Mutational analysis of a minibinder against Na(+)-translocating NADH-quinone reductase subunit B

The starting design is an 84-residue minibinder that lays its first helix across the strands and a short helical segment of its target, Na(+)-translocating NADH-quinone reductase subunit B from an unclassified Marinobacterium. The target sequence may cover only one domain of the protein. All structures and binding effects described here are computed, and none is measured.

Target sequence: MKVTIDQLQSQRPKIHELRLKSFECEHYLVQVTTDQGESLVYADNGKPALFRSQLAAKFPFKGLEVARATLEHQSTYNEMIGLDVGSVEPLVVDISLPDADLS

Starting design: QVFRLEFRVPYKNEKEYTNIATQFVFFIMALEEYLARKSGSSDSEVDPDIEEEDGTIRLTVETEEDPEVQRLIRRFFRRLKRRQ

Modelled complex:
Amino acid sequence: MKVTIDQLQSQRPKIHELRLKSFECEHYLVQVTTDQGESLVYADNGKPALFRSQLAAKFPFKGLEVARATLEHQSTYNEMIGLDVGSVEPLVVDISLPDADLS
Amino acid sequence: QVFRLEFRVPYKNEKEYTNIATQFVFFIMALEEYLARKSGSSDSEVDPDIEEEDGTIRLTVETEEDPEVQRLIRRFFRRLKRRQ
Repeated sequence: MKVTIDQLQSQRPKIHELRLKSFECEHYLVQVTTDQGESLVYADNGKPALFRSQLAAKFPFKGLEVARATLEHQSTYNEMIGLDVGSVEPLVVDISLPDADLS
Repeated sequence: QVFRLEFRVPYKNEKEYTNIATQFVFFIMALEEYLARKSGSSDSEVDPDIEEEDGTIRLTVETEEDPEVQRLIRRFFRRLKRRQ
């Protein structure tokens, strides 16, 4: 359910899926799936870890064993605050693994 | 003056927990952007908190007293509960 970046880096579990959850392509949360289940990645300050790019979001996971990386879009700004009506099925696509990105 | 809203949302499994927490975090970010756009400043302070309690998520928002902000927050939680 909840896992910190420090815990992942020290325990080095196999990550079956690293899923980036995107809001407006400007903010990213990270979900990991391990043998222990699905967990939202938290910063060491006790809050969900937030990143401003896909590259930044992948960086803490470089060197860990990651089998699959995906990107999931969340609701738009207007849908989130209730200005737009409607539901859009989340789009999930495969993306490059953390170790595949050089920069 | 600080105003505190607290909501408790049940979850059945880790996927629901993660989805609820994700929606809440992104809602807070959208709310902060909305308030900043409305005030012309980025000084709006919204202090979210997420805690797990035996099959429920406690979602807390502390913010300045503003009826419009409270209405948006309550609307979000109504939407969140309807998805369950």

At one end of the helix, binder Glu14, Tyr17 and Thr18 sit against target Met1, Gln31, Glu38, Leu40 and Tyr42. In the middle, binder Val25, Phe26 and Met29 cover a largely hydrophobic patch around target Phe23, Leu29 and Leu50. Further along, binder Phe27, Ala30 and Tyr34 meet target Tyr77, Met80 and Ile81. Each step mutates the binder and is compared with the current lead, initially this design.

Step 1 combines F7V, Q23A and Y34F. Binder Phe7 makes no stable target contact, Gln23 hydrogen-bonds to target Gln74, and Tyr34 rests on target Tyr77 and Ile81. The variant is predicted to bind worse and is dropped. None of the new side chains holds a contact, and binder Ala30 leaves target Met80. These losses may explain the decline, though no single mutation can be blamed.

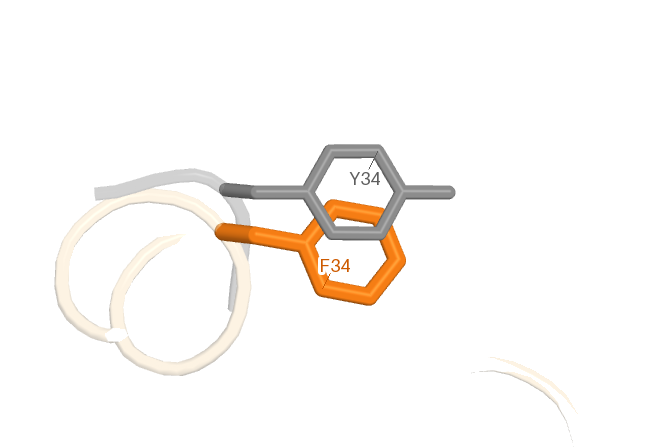
Y34F, with the old binder overlaid on the new pose, the old side chain gray and the new one orange; target residues, blue in close-ups, are too distant to appear. Throughout, dashed lines are the polar contacts of just the one model drawn; the text counts only contacts that most of the models share.

Step 2 introduces K15R, Q23R and M29L. Binder Lys15 grazes target Glu38, Gln23 bonds to target Gln74, and Met29 lies on target Phe23, His27 and Leu50. Predicted affinity is higher, and this variant becomes the current lead. Binder Arg15 forms a salt bridge with target Glu38, Arg23 only brushes target Met80, and Leu29 keeps methionine's partners. The new charge pair is a plausible contributor, but its effect is not isolated.

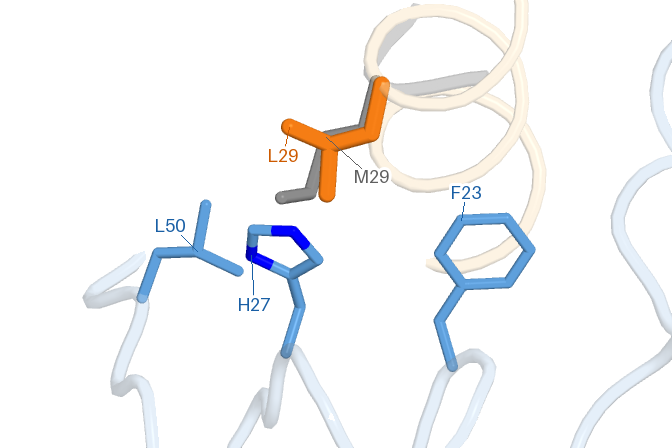
M29L beside target Phe23, His27 and Leu50.

Step 3 makes E33R alone, where the binder's glutamate lies against target Tyr77. The design is predicted to bind better, so the mutation is carried forward. Arg33 retains that contact and adds a salt bridge to target Glu26, while binder Ala30 regains target Met80. Reversing the charge probably turns an unfavorable approach to an acidic patch into an attraction.

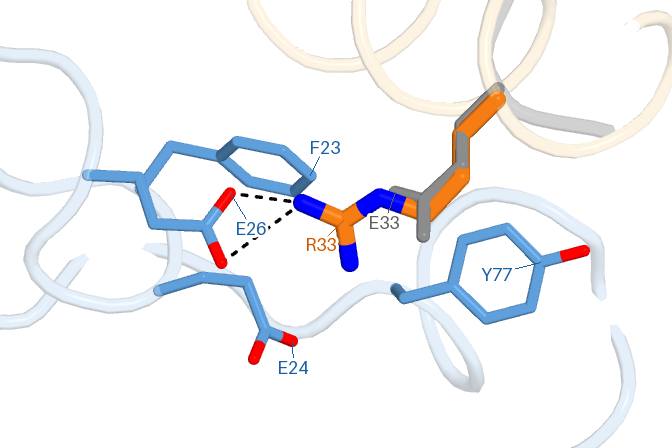
E33R with target Phe23, Glu24, Glu26 and Tyr77.

Step 4 pairs E14I with N19D. Binder Glu14 touches target Met1 and hydrogen-bonds to the backbone of target Glu38, while binder Asn19 hydrogen-bonds to target Lys21. Predicted affinity is far lower, and both mutations are discarded. Ile14 rests against target Glu38 but has no side-chain group that can hydrogen-bond, and Asp19 makes no lasting contact despite a charge complementary to lysine. Either lost bond could matter.

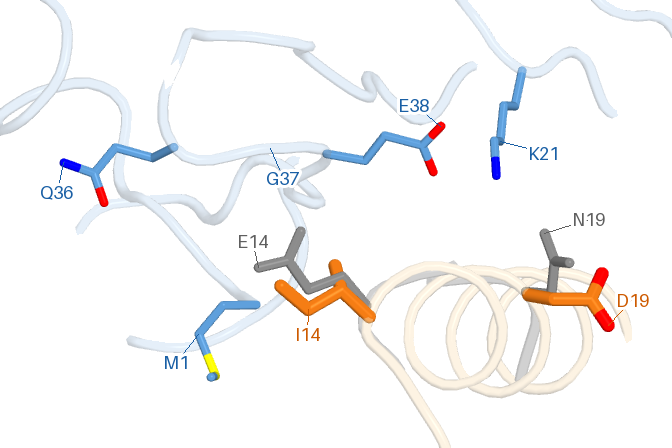
E14I and N19D near target Met1, Lys21 and Glu38.

Step 5 tests T18V, at a binder threonine that sits on target Gln31 and Leu40. This variant is predicted to bind better and takes over as the current lead. Val18 keeps both partners and adds target Ser39, and binder Leu72 in the second helix now meets target Ile81. Valine has threonine's shape with a methyl in place of the hydroxyl, which likely suits the nonpolar surface of target Leu40.

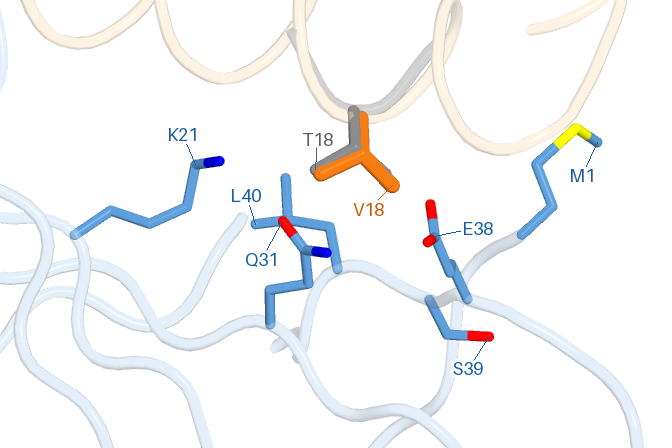
T18V with target Gln31, Ser39 and Leu40.

Step 6 combines Y34F and P48Y. Binder Tyr34 touches target Tyr77, whereas binder Pro48, in the second strand, has no persistent partner. Predicted affinity is higher, and both mutations join the current lead. Phe34 stays on target Tyr77, and Tyr48 reaches target Lys47. Binder Arg23 also gains a salt bridge to target Glu79, and binder Phe26 exchanges target Gln74 for Ser75 and Met80. The added strand contact and adjusted helix packing may both help. Y34F has now appeared in both a losing and a winning combination, so its own effect is unresolved.

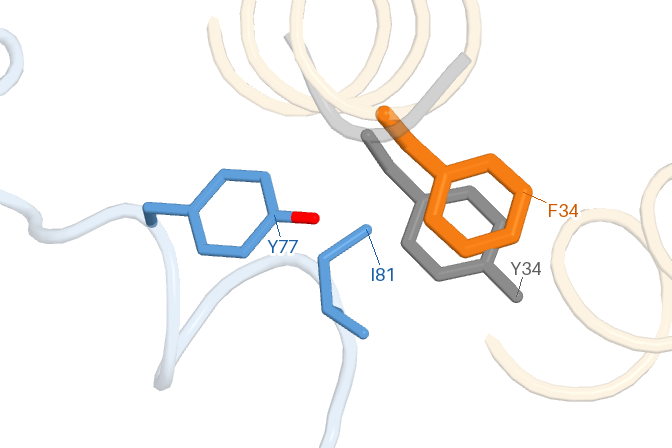
Y34F beside target Tyr77 and Ile81.

Step 7 revisits that position with F34L, replacing the ring that lies on target Tyr77. Predicted affinity is about the same, and the current lead stands. Leu34 touches the same tyrosine, while binder Ala30 loses target Ile81 and binder Arg79 bonds to the backbone of target Met80. An aromatic ring appears unnecessary here.

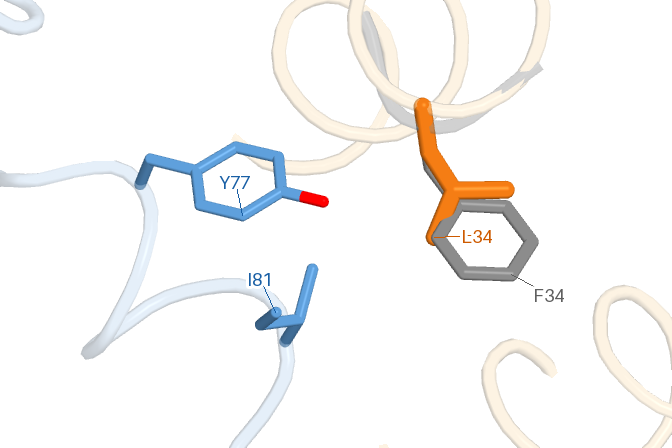
F34L beside target Tyr77 and Ile81.

Step 8 brings together E14S, A21V and S39F. Binder Glu14 contacts target Met1 and the Glu38 backbone, Ala21 skims target Leu40, and Ser39 has no regular partner. The variant is predicted to bind about as well and is not adopted. Ser14 hydrogen-bonds to target Glu38, including its backbone, Val21 settles on target Leu40, and Phe39 stays off the target. Binder Arg15 loses its packing against target Glu38, so gains and losses may cancel.

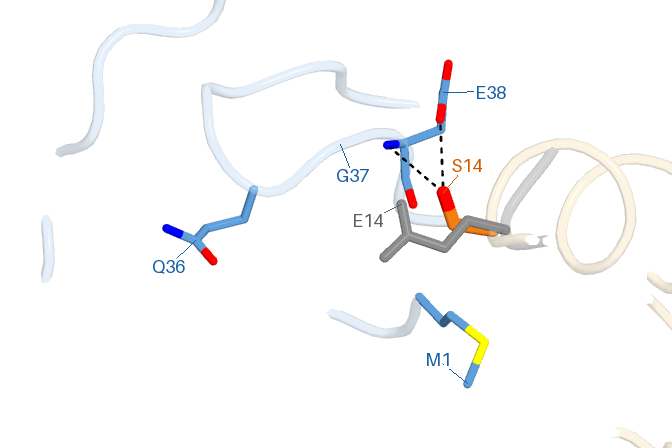
E14S with target Met1, Gln36, Gly37 and Glu38.

Step 9 is Y17F, which removes the hydroxyl from a binder tyrosine that lies on target Met1 and hydrogen-bonds to target Tyr42. Predicted binding is essentially unchanged, and the tyrosine stays. Phe17 covers target Met1 and Lys2, while the bond to Tyr42 disappears, as does a salt bridge from binder Glu52 to target Lys2. The ring's packing may matter more than its hydroxyl.

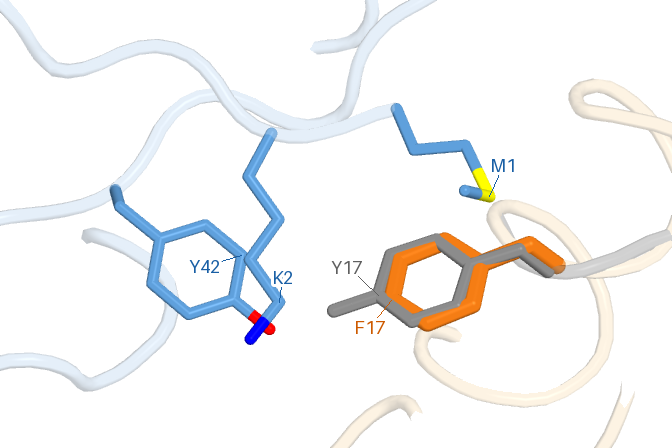
Y17F near target Met1, Lys2 and Tyr42.

Step 10 applies E14S by itself, again replacing the glutamate that meets target Met1 and the Glu38 backbone. Predicted affinity holds level, leaving the current lead in place. Ser14 touches target Met1 and hydrogen-bonds to target Glu38. Neither glutamate's charge nor its length seems essential, which suggests that the decline in step 4 came from a nonpolar residue here, from N19D, or from both.

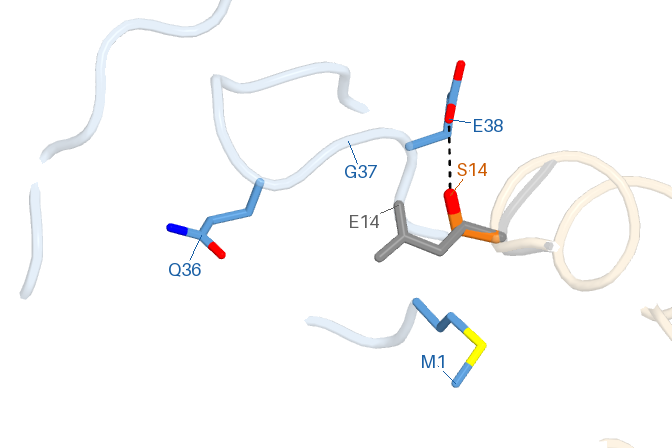
E14S on its own, with target Met1, Gln36, Gly37 and Glu38.

Step 11 makes I20L, at a position in the binder's first helix with no sustained target contact. The design is predicted to bind much as before, and the mutation is not kept. Leu20 also stays clear of the target, consistent with a conservative exchange outside the interface.

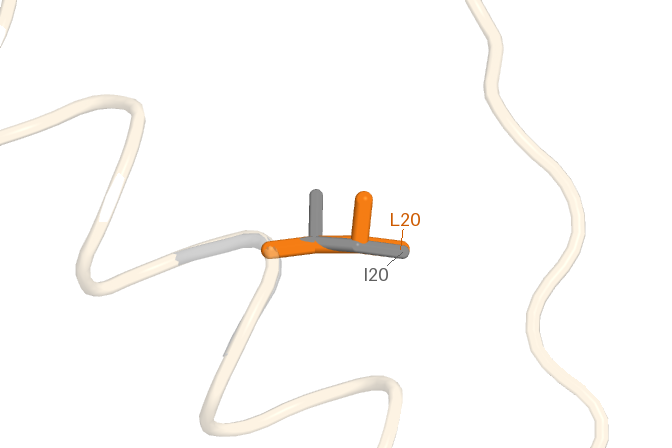
I20L, with no target residue close enough to be drawn.

Step 12 changes the binder's second helix with L72S, F76L and R83K. Leu72 rests on target Ile81, while Phe76 and Arg83 lightly touch target Met80 and Ser87, respectively. The variant is predicted to bind far worse and is rejected. Ser72 and Leu76 make no stable contacts, and Lys83 lies against target Glu79. Binder Phe26 also loses target Ser75 and Met80, and binder Ala30 loses target Ile81. Shrinking the hydrophobic side chains may weaken support for the first helix, although the mutations are not tested separately.

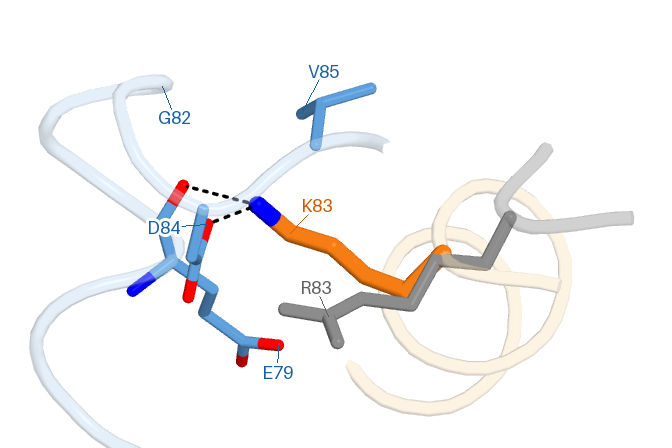
R83K near target Glu79, Gly82, Asp84 and Val85, with the old binder overlaid on the new pose.

Step 13 pairs F34P with F76Y. Binder Phe34 lies on target Tyr77, and Phe76 grazes target Met80. Predicted affinity is lower, so neither mutation is retained. Pro34 and Tyr76 keep those contacts, but binder Ala30 loses target Phe23 and Ile81. Proline lacks the backbone hydrogen a helix needs and may distort this turn, though a contribution from F76Y cannot be excluded.

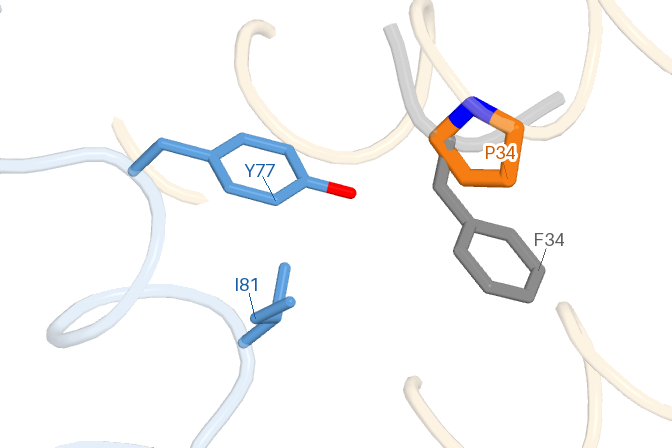
F34P beside target Tyr77 and Ile81.

Step 14 introduces Q1S at the binder's N-terminus, where glutamine has no consistent target partner. There is no clear change in predicted affinity, and the current lead remains. Ser1 makes no contact either. The salt bridge from binder Glu52 to target Lys2 again disappears without evident cost, suggesting that it contributes little.

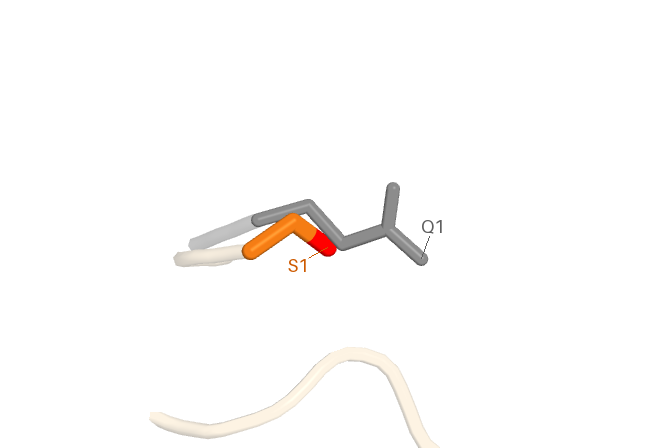
Q1S, with no target residue within drawing distance.

Step 15 isolates A21V, enlarging the binder alanine that skims target Leu40. Predicted binding is comparable, and alanine is retained. Val21 packs against that leucine, and binder Tyr17 picks up target Lys2. The site seems to have room for valine, but the extra contact brings no apparent benefit.

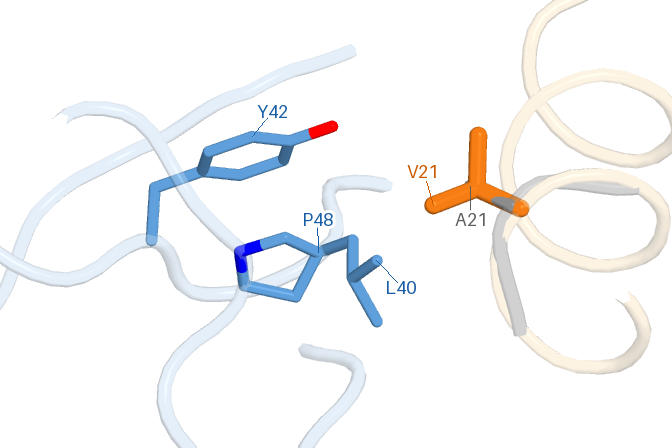
A21V with target Leu40, Tyr42 and Pro48.

Step 16 tests V18Q, replacing the binder valine seated on target Gln31, Ser39 and Leu40. The variant is predicted to bind worse and is set aside. Gln18 keeps target Ser39 and Leu40 but loses Gln31, and nearby binder Tyr11 leaves target Met1. Taken with step 5, this suggests that the site prefers a compact, nonpolar side chain to either a small or a long polar one.

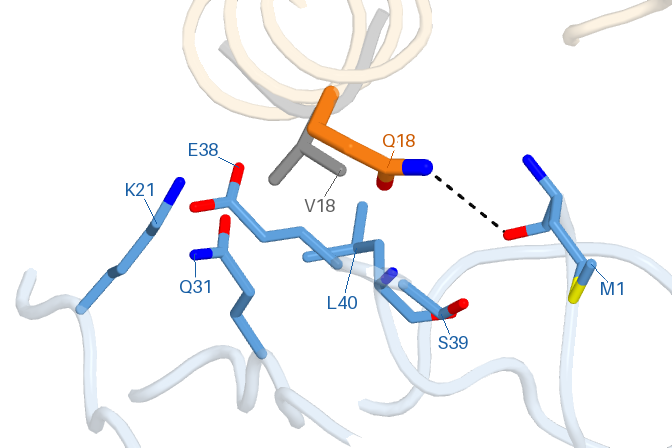
V18Q with target Gln31, Ser39 and Leu40.

Step 17 makes T22M, where the binder's threonine lies against target Lys21 and Leu29. Predicted affinity is lower, and threonine stays. Met22 keeps both partners and reaches target Gln74. However, binder Phe26 shifts from target Ser75 and Met80 back to Gln74, and binder Arg23 loses its salt bridge to target Glu79. The longer side chain probably disturbs the packing gained in step 6.

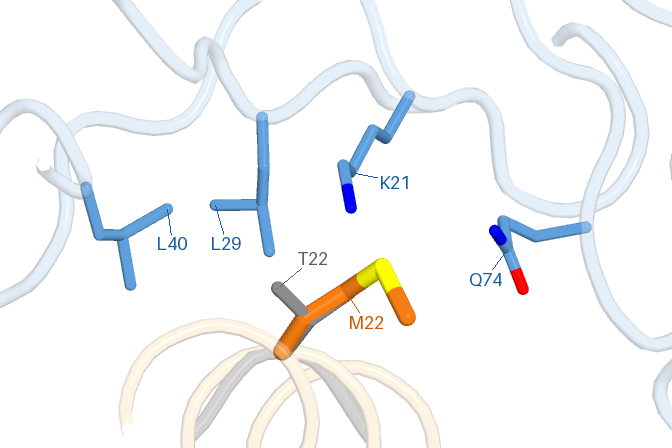
T22M with target Lys21, Leu29, Leu40 and Gln74.

The best design overall is the one from step 6, carrying K15R, T18V, Q23R, M29L, E33R, Y34F and P48Y. It is predicted to bind far better than the starting design, and its interface is modelled with confidence.

Final design: QVFRLEFRVPYKNEREYVNIATRFVFFILALERFLARKSGSSDSEVDYDIEEEDGTIRLTVETEEDPEVQRLIRRFFRRLKRRQ

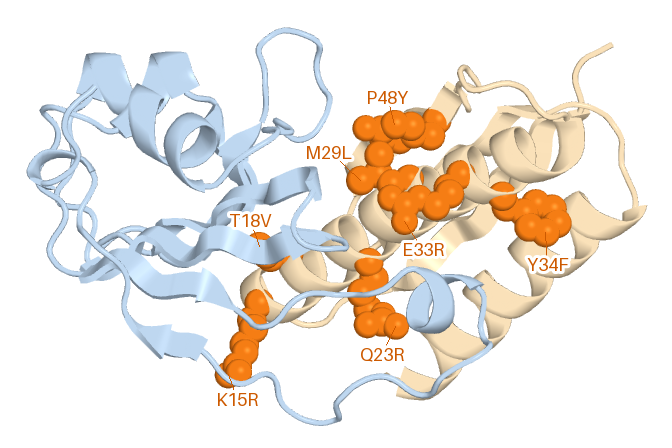
The final complex, with the target pale blue, the binder pale orange and side chains that differ from the start shown as orange spheres.

The predictions favor a helix with a hydrophobic central face. Binder Val25, Phe26, Phe27, Leu29 and Ala30 cover target Phe23, Leu29, Leu50 and Met80, although only position 29 among them is varied. The clearest individual gains come from a compact, nonpolar valine at binder position 18, against target Leu40, and an arginine at position 33, beside target Glu26. Binder Arg15 and Arg23, facing target Glu38 and Glu79, and binder Tyr48, on target Lys47, are supported only in combination. Binder position 14 accepts glutamate or serine as a hydrogen-bonding partner for target Glu38, position 17 takes tyrosine or phenylalanine on target Met1, and position 34 takes phenylalanine or leucine on target Tyr77.

The predictions disfavor glutamine at binder position 18 and methionine in place of the small Thr22. With less certainty, since these mutations come in groups, they also argue against isoleucine at 14 together with aspartate at 19, proline at 34 within the helix, and shrinking the binder's Leu72 and Phe76 beside target Ile81 and Met80.